Designing a minibinder for an Acidobacteriota acyltransferase

An arginine on a loop marks this site, a patch of strands and turns on an acyltransferase from Acidobacteriota. Every structure and outcome here is computed; none comes from an experiment.

Target: MVLRLNVINAIPDHDCTNEPDSSFLVGYGSVITAEHRIDFTDRVSIGRRSILGGRNSSIWTHNRREGHPVTIGDYAYVGSEIRMAPGASVPDCCIVGIGAVVTRPIEEPWSLIAGVPAKRVRELDDDDRELVFGKTRKDLPDEVESQRSQREQRN

Starting binder, 69 residues: GLVVELTKDGKSKEVPADSQEKIDEALKELGVKDLKELFIEAVGNTAPAEIILPDDLSLIIKPKKPKSN

The predicted pose of the binder on its target:
């Protein structure tokens, strides 16, 4: 029986010309399942109550010359088999669909994100919120809820 | 080598990532009560299993700092 593992490592700093901050930060209550590859040669941040789910996703923060940090926000529900390129980000309160390839920052919170290249497909609806937060919403921070209300007004 | 910084309620402990014994000791000293759900197994550059954090615990994995002069 083979143990299911993640590969979480950083390449030595002397390979990069912009002095990356090799660190992997995971906020309160978050879950990282197994069989993922996380390159934290530059900073990888996963916020609170986020799920890097499924298996076989990869996050890359570096080419041979430069580090570029990657961020997954708070309350992000990330599906199986995704790729994040150096400098990519997904925002707070999002769902990232299976197989997405995130090549740039996606900053709009409350987003369903999918595709190759990944884009905001639509705003999260009530069913999506149950997937991300559960039914009670008792742990949703005030700042995140305020951002959601502002986005609903703008669109 | 890698180190793991564990933080609960603003208090932090930093331990080698390749020692589950030291990780368990740090968790106990921080008052983390539900230890069976937290498996952090790191050996140098080797991969940990699943990381499942309780609601009051965060972590940072980073390279061990060079010894200061």
């Amino acid at each position: 029986m083979v143990l299911r593992l993640n590969v979480i490592n950083a390449i030595p700093d002397h390979d990069c010309t912009n002095e990356p901050d090799s660190s992997f930060l995971v906020g309160y209550g978050s879950v990282i399942t197994a069989e993922h590859r996380i390159d934290f040669t530059d900073r990888v941040s996963i916020g609170r109550r986020s799920i890097l789910g499924g298996r076989n996703s990869s996050i890359w923060t570096h080419n041979r010359r430069e580090g570029h940090p990657v961020t997954i926000g708070d309350y992000a529900y990330v599906g199986s088999e995704i790729r994040m390129a150096p400098g990519a980000s997904v925002p707070d309160c999002c769902i990232v669909g299976i197989g997405a390839v995130v090549t740039r920052p996606i900053e709009e919170p409350w987003s369903l994100i999918a595709g190759v290249p990944a884009k905001r497909v639509r705003e999260l609806d009530d069913d999506d919120r149950e997937l991300v937060f559960g039914k009670t919403r008792k742990d949703l921070p005030d700042e995140v809820e305020s951002q959601r209300s502002q986005r609903e007004q703008r669109n | 080598g890698l180190v793991v910084e564990l933080t609960k309620d603003g208090k932090s402990k930093e331990v080698p990532a390749d020692s589950q014994e030291k990780i368990d000791e740090a968790l106990k000293e921080l008052g983390v009560k539900d230890l069976k759900e937290l498996f952090i197994e790191a050996v140098g550059n080797t991969a940990p299993a699943e990381i499942i954090l309780p609601d009051d615990l965060s972590l940072i994995i980073k390279p061990k700092k060079p010894k200061s002069n």

Each design alters the working design, the best so far. Substitutions are always in the binder, and residues belong to the binder unless marked as the target's.

1. Is it bad news for binding to put valine in place of Ala49, glutamate in place of Asp56 and methionine in place of Ile60? Ala49's backbone hydrogen-bonds to target Asn6, Asp56 grazes target Tyr28, and Ile60 rests on target Leu25. Prediction: Yes, binding suffers badly. No reliable pose emerges, leaving the cause open.

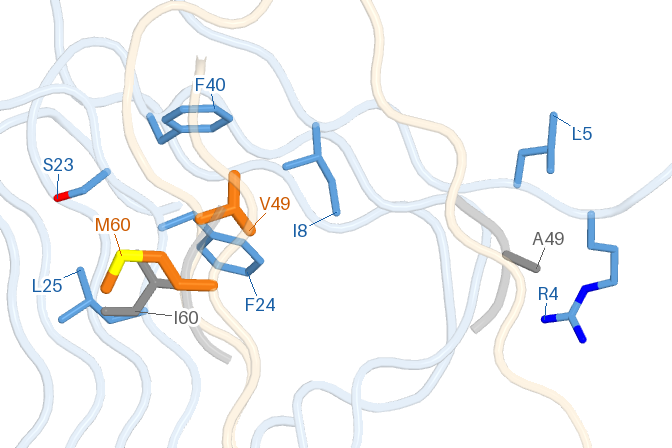
Val49 and Met60 overlaid on the earlier pose near target Leu5 and Leu25, with old side chains gray, new ones orange and target residues blue. Each close-up shows one of several predicted models, with close polar atoms joined by dashes; the text counts only contacts that most of the models share.

2. Is a design with tyrosine in place of Leu53 and asparagine in place of Asp55 worth pursuing? Leu53 lies against target Val26 and Gly29, while Asp55 forms a salt bridge with target Arg49. Prediction: No, it binds far worse. Its placement is uncertain; the ring may crowd the turn, and neutral asparagine cannot form a salt bridge.

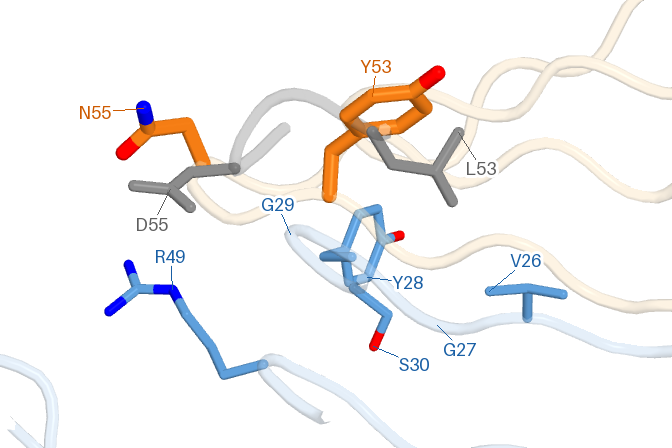
Tyr53 and Asn55 overlaid on the earlier pose near target Val26 and Arg49.

3. Could you say whether isoleucine in place of Leu2, aspartate in place of Glu50 and asparagine in place of Leu57 are favourable? Leu2 touches target Phe40, Glu50 pairs with target Arg4, and Leu57 skims the target's Gly27 loop. Prediction: No, strongly unfavourable. With no dependable pose, contacts cannot explain why.

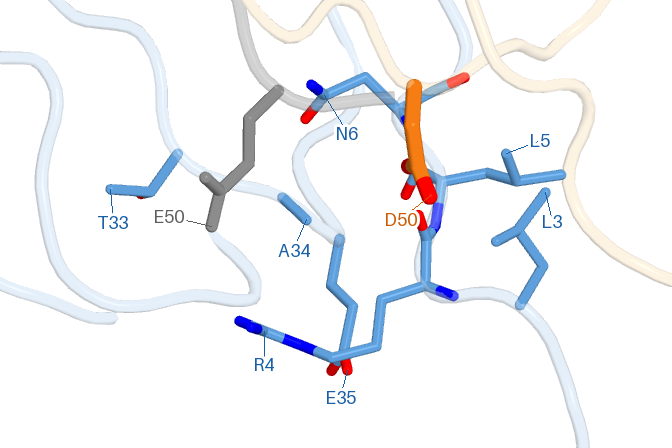
Asp50 overlaid on the earlier pose near target Arg4 and Thr33.

4. What happens with isoleucine in place of Ala47 and aspartate in place of Ser58? Ala47 contacts target Leu5, Asn6 and Val7; Ser58 contacts target Gly27. Prediction: Binding probably improves, and this becomes the working design. Ile47 lies against target Ile8 and pairs with its backbone, while Asp58 hydrogen-bonds to the backbone of target Tyr28. Either could help, by extending strand pairing or securing the loop.

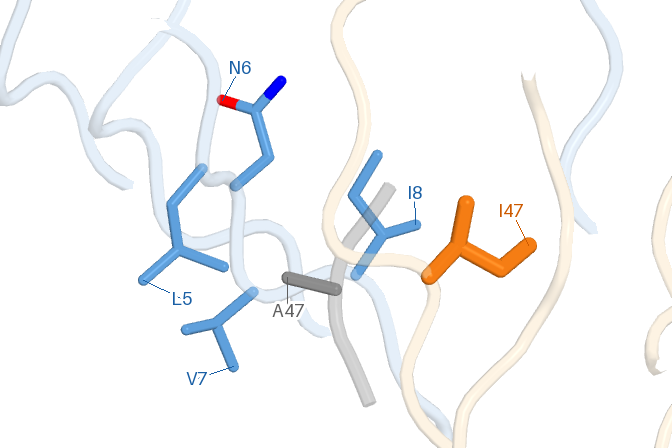
Ile47 beside target Val7 and Ile8.

5. Do leucine in place of Thr46 and phenylalanine in place of Asp58 give the target a stronger partner? Thr46 touches target Val7, and Asp58 holds target Tyr28's backbone. Prediction: No, a much weaker one. Leu46 keeps its contact and Phe58 spreads across target Leu25 through Tyr28, but position 58's hydrogen bond disappears, as does Leu53's with target Gly29. Added packing seems a poor exchange for those bonds.

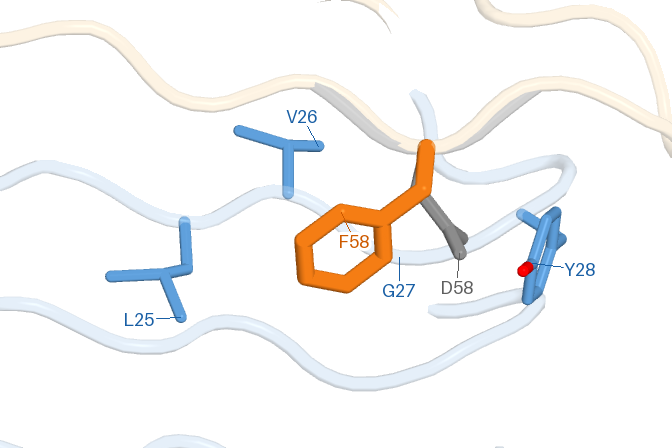
Phe58 beside target Leu25 through Tyr28.

6. What do methionine in place of Ile51 and glutamate in place of Pro54 do to binding? Ile51 meets target Ile32 through side chain and backbone; Pro54 bonds to target Gly29's backbone. Prediction: They impair it severely. No trustworthy pose results, perhaps because flexible residues replace two that shape the strand and its adjoining loop.

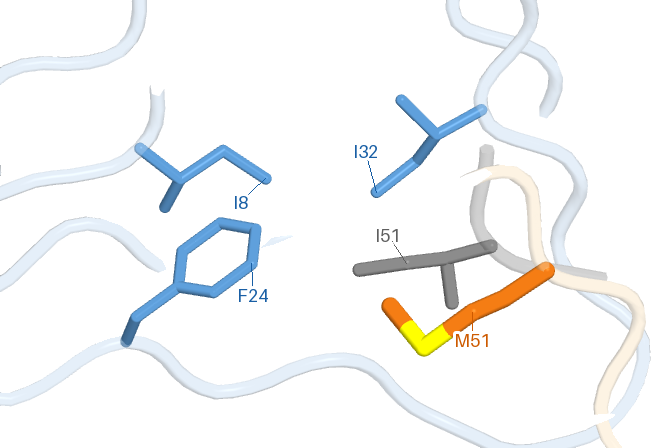
Met51 near target Ile8, Phe24 and Ile32.

7. Do alanine in place of Pro48, glutamate in place of Asp55 and threonine in place of Lys62 spell trouble? The old residues engage target Asn6's backbone, Arg49 and Ser23, respectively. Prediction: Yes, binding suffers greatly. Ala48 trades the backbone bond for contact with target Leu5, but the salt bridge and the contact with target Ser23 survive, so the contacts hardly explain so large a drop.

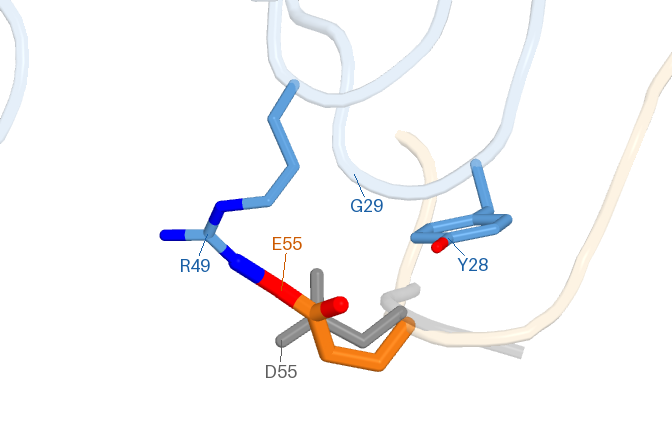
Glu55 near target Tyr28 and Arg49.

8. Is it worth pursuing methionine in place of Ile47, lysine in place of Leu57, serine in place of Asp58 and arginine in place of Ile61? Ile47 and Ile61 pair with target Ile8 and Phe24, Leu57 brushes the target's Gly27 loop, and Asp58 bonds to target Tyr28. Prediction: No, this binds far worse. The pose is unresolved; arginine's charge among hydrophobic target residues is one possible cause.

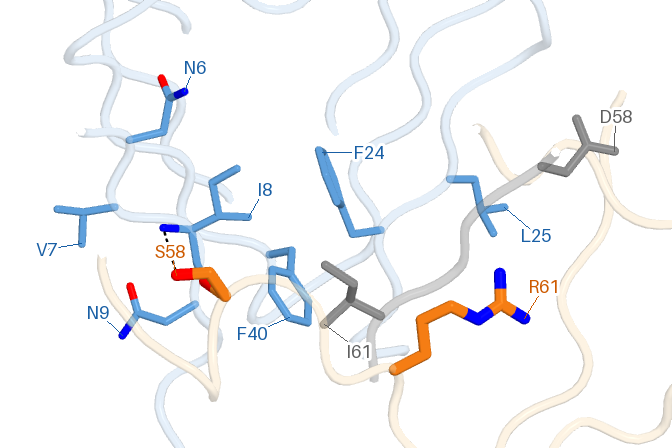
Arg61 and Ser58, with target Phe24, Leu25 and Phe40.

9. Are leucine in place of Pro48 and glutamine in place of Pro63 favourable? Pro48 bonds to target Asn6's backbone, and Pro63 touches target Ser22. Prediction: About neutral, so the working design stays. Leu48 settles against target Leu5 and Val7, and Gln63 pairs with target Ser22's backbone. Ala49 takes over the backbone pairing with target Asn6, which may preserve the balance.

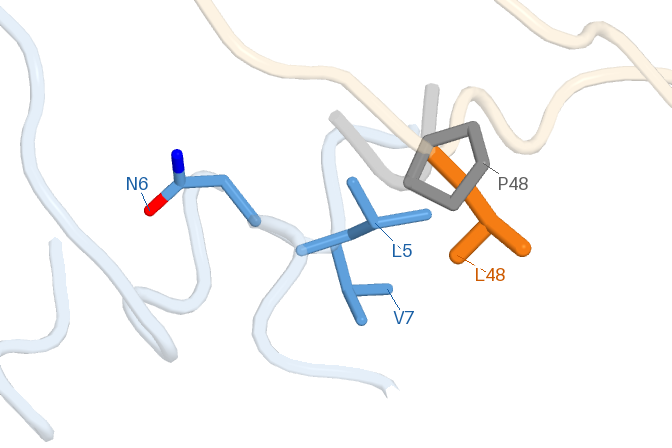
Leu48 beside target Leu5, Asn6 and Val7.

10. How does binding respond to asparagine in place of Glu41, alanine in place of Glu50 and threonine in place of Ile60? Glu41 has no lasting target contact, Glu50 touches target Arg4 and Thr33, and Ile60 touches target Leu25. Prediction: It probably improves, and all three are carried forward. Ala50 still reaches target Thr33, Thr60 still meets target Leu25, and Glu37 gains a salt bridge with target Arg148. Smaller side chains may seat the strands better, though no substitution is isolated.

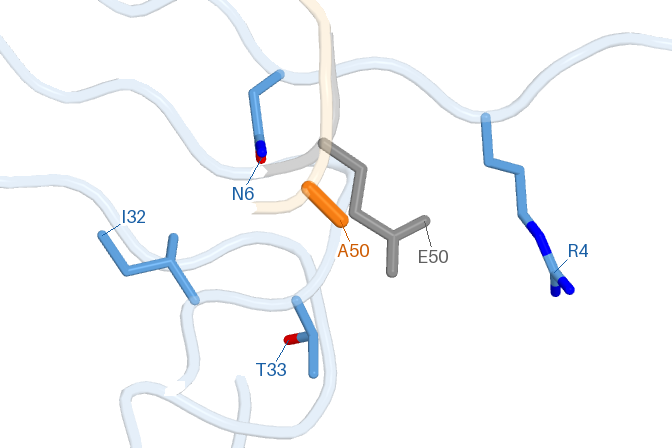
Ala50 near target Arg4 and Thr33.

11. Does the target gain a stronger partner with asparagine in place of Leu2, isoleucine in place of Ala50 and glutamate in place of Asp55? Leu2 grazes target Phe40, Ala50 touches target Thr33, and Asp55 pairs with target Arg49. Prediction: No, a far weaker one. Positions 50 and 55 keep their partners, but the binder shifts: Asn2 bonds to target Asn9, while Thr46 loses target Val7 and Asn9. That displacement may be the cost.

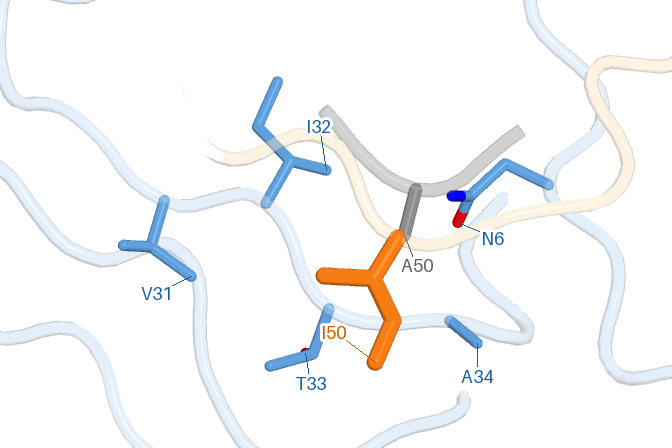
Ile50 near target Ile32 and Thr33.

12. What is the effect of glutamine in place of Pro48, asparagine in place of Ile52 and glutamine in place of Leu53? Pro48 engages target Leu5 and Asn6, Ile52 target Val31, and Leu53 target Val26 and Tyr28 through Ser30. Prediction: Binding is greatly impaired. Gln48 loses target Asn6, and Asn52 scarcely reaches target Val31. Gln53 bonds to the backbone of target Val26 and Gly27, but that apparently cannot offset the lost hydrophobic cover.

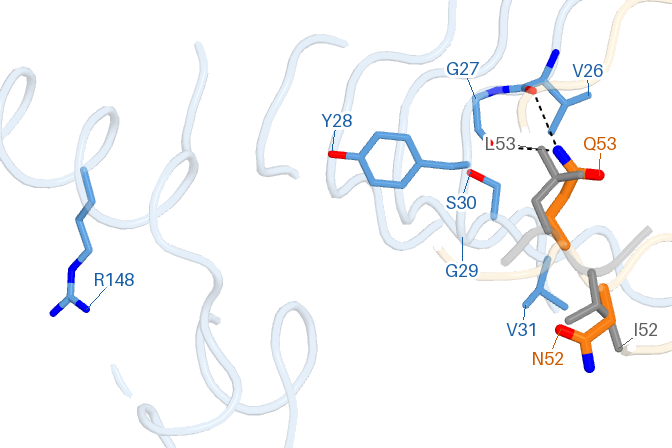
Gln53 and Asn52 near target Val26 and Val31.

13. Is it bad news to have isoleucine in place of Asn45, glycine in place of Ile51, glutamate in place of Asp55 and glutamate in place of Leu57? Ile51 and Asp55 hold target Ile32 and Arg49; the others touch the target only lightly. Prediction: Yes, binding suffers heavily. No convincing pose appears. Glycine removes the side chain against target Ile32 and may loosen the strand.

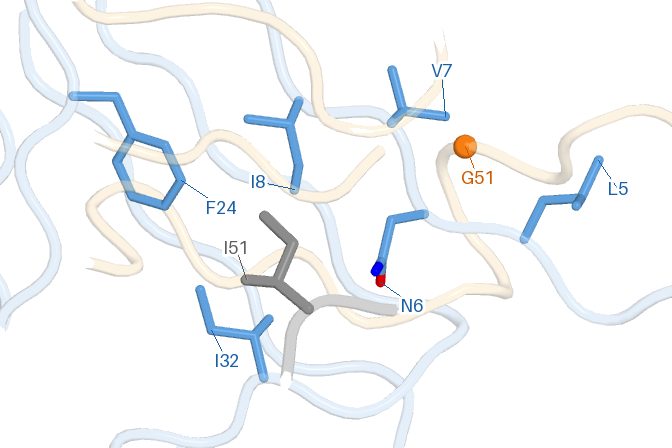
Gly51 overlaid on the earlier pose near target Phe24 and Ile32.

14. Are leucine in place of Asp55, valine in place of Leu59, leucine in place of Thr60 and isoleucine in place of Pro63 worth pursuing? The originals meet target Arg49, Val26, Leu25 and Ser22, respectively. Prediction: No, the design binds much worse. Its position is undetermined; leaving target Arg49 without its acidic partner may contribute.

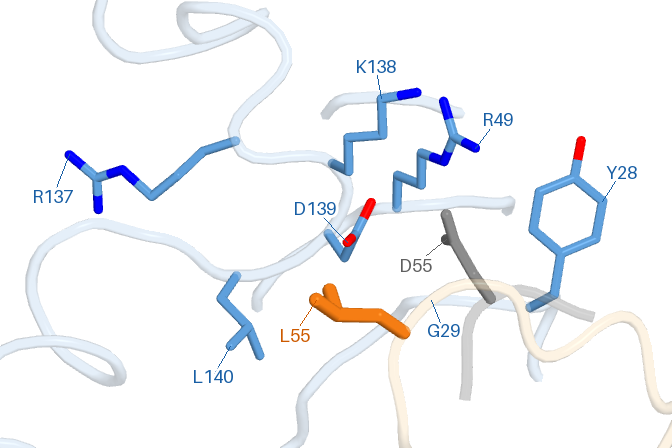
Leu55 overlaid on the earlier pose near target Tyr28 and Arg49.

15. Would serine in place of Thr46, valine in place of Ala50 and glutamate in place of Leu53 be favourable? Thr46 engages target Val7 and Asn9, Ala50 target Thr33, and Leu53 target Val26 and the following turn. Prediction: No, highly unfavourable. No credible pose is found, possibly because a charge against target Val26 is costly.

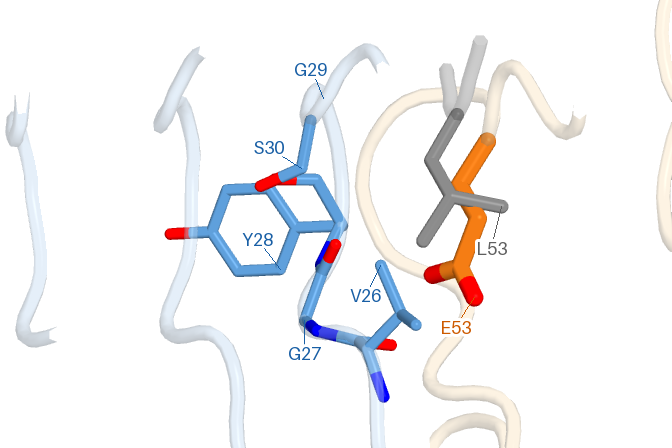
Glu53 near target Val26 and Gly29.

16. What happens with glycine in place of Asp34, alanine in place of Ile47, arginine in place of Pro48 and serine in place of Lys67? Ile47 engages target Ile8, Pro48 engages target Leu5 and Asn6, and the others make no persistent target contact. Prediction: Binding probably improves, and all four are kept. Ala47 retains the backbone bond to target Ile8, suggesting that bond needs no large side chain. Arg48 and Phe39 lie against target Leu5, and Asn45 gains a bond to target Asn9, although Glu37's salt bridge goes. The credit cannot be apportioned.

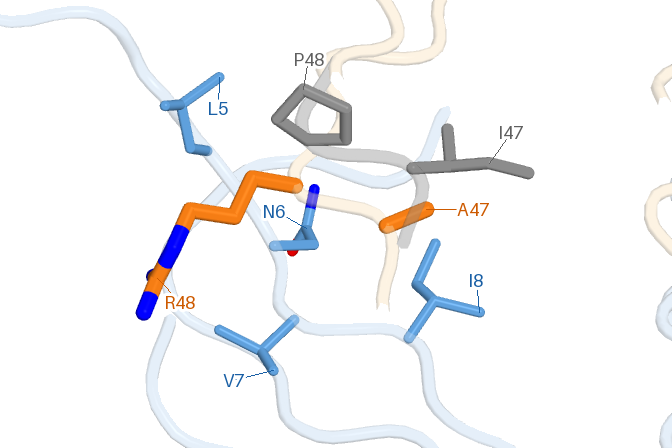
Ala47 and Arg48 beside target Leu5 through Ile8.

Design 16 is the best overall, predicted to bind far better than the start, with a confidently modelled interface.

Final binder: GLVVELTKDGKSKEVPADSQEKIDEALKELGVKGLKELFINAVGNTARAAIILPDDLDLTIKPKKPSSN

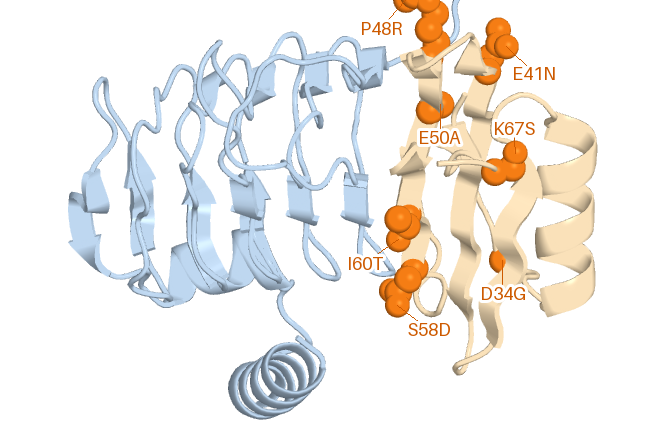
The final complex, target pale blue and binder pale orange, with side chains that differ from the start as orange spheres.

What does this target want? The predictions favor two binder strands joined to it by backbone hydrogen bonds: Ala47, Ala49 and Ile51 with target Ile8, Asn6 and Ile32, and Leu59 and Ile61 with target Val26 and Phe24. Asn45 and Thr46 add polar contacts at target Asn9 and Ala10.

They favor aliphatic side chains at 51, 52, 53, 59 and 61, against target Ile32, Val31, Val26 and Phe24. Between the strands, they favor Pro54 at target Gly29, Asp55 facing target Arg49, and Asp58 bonding to target Tyr28's backbone. Small residues suit 47, 50 and 60, while 48 accepts proline, leucine or arginine.

The predictions discourage polar or charged residues at 52, 53 and 61, aromatic rings at 53 and 58, and replacing Ile51 or Asp55, even the latter with glutamate. Every design combines substitutions, so these preferences remain inferences.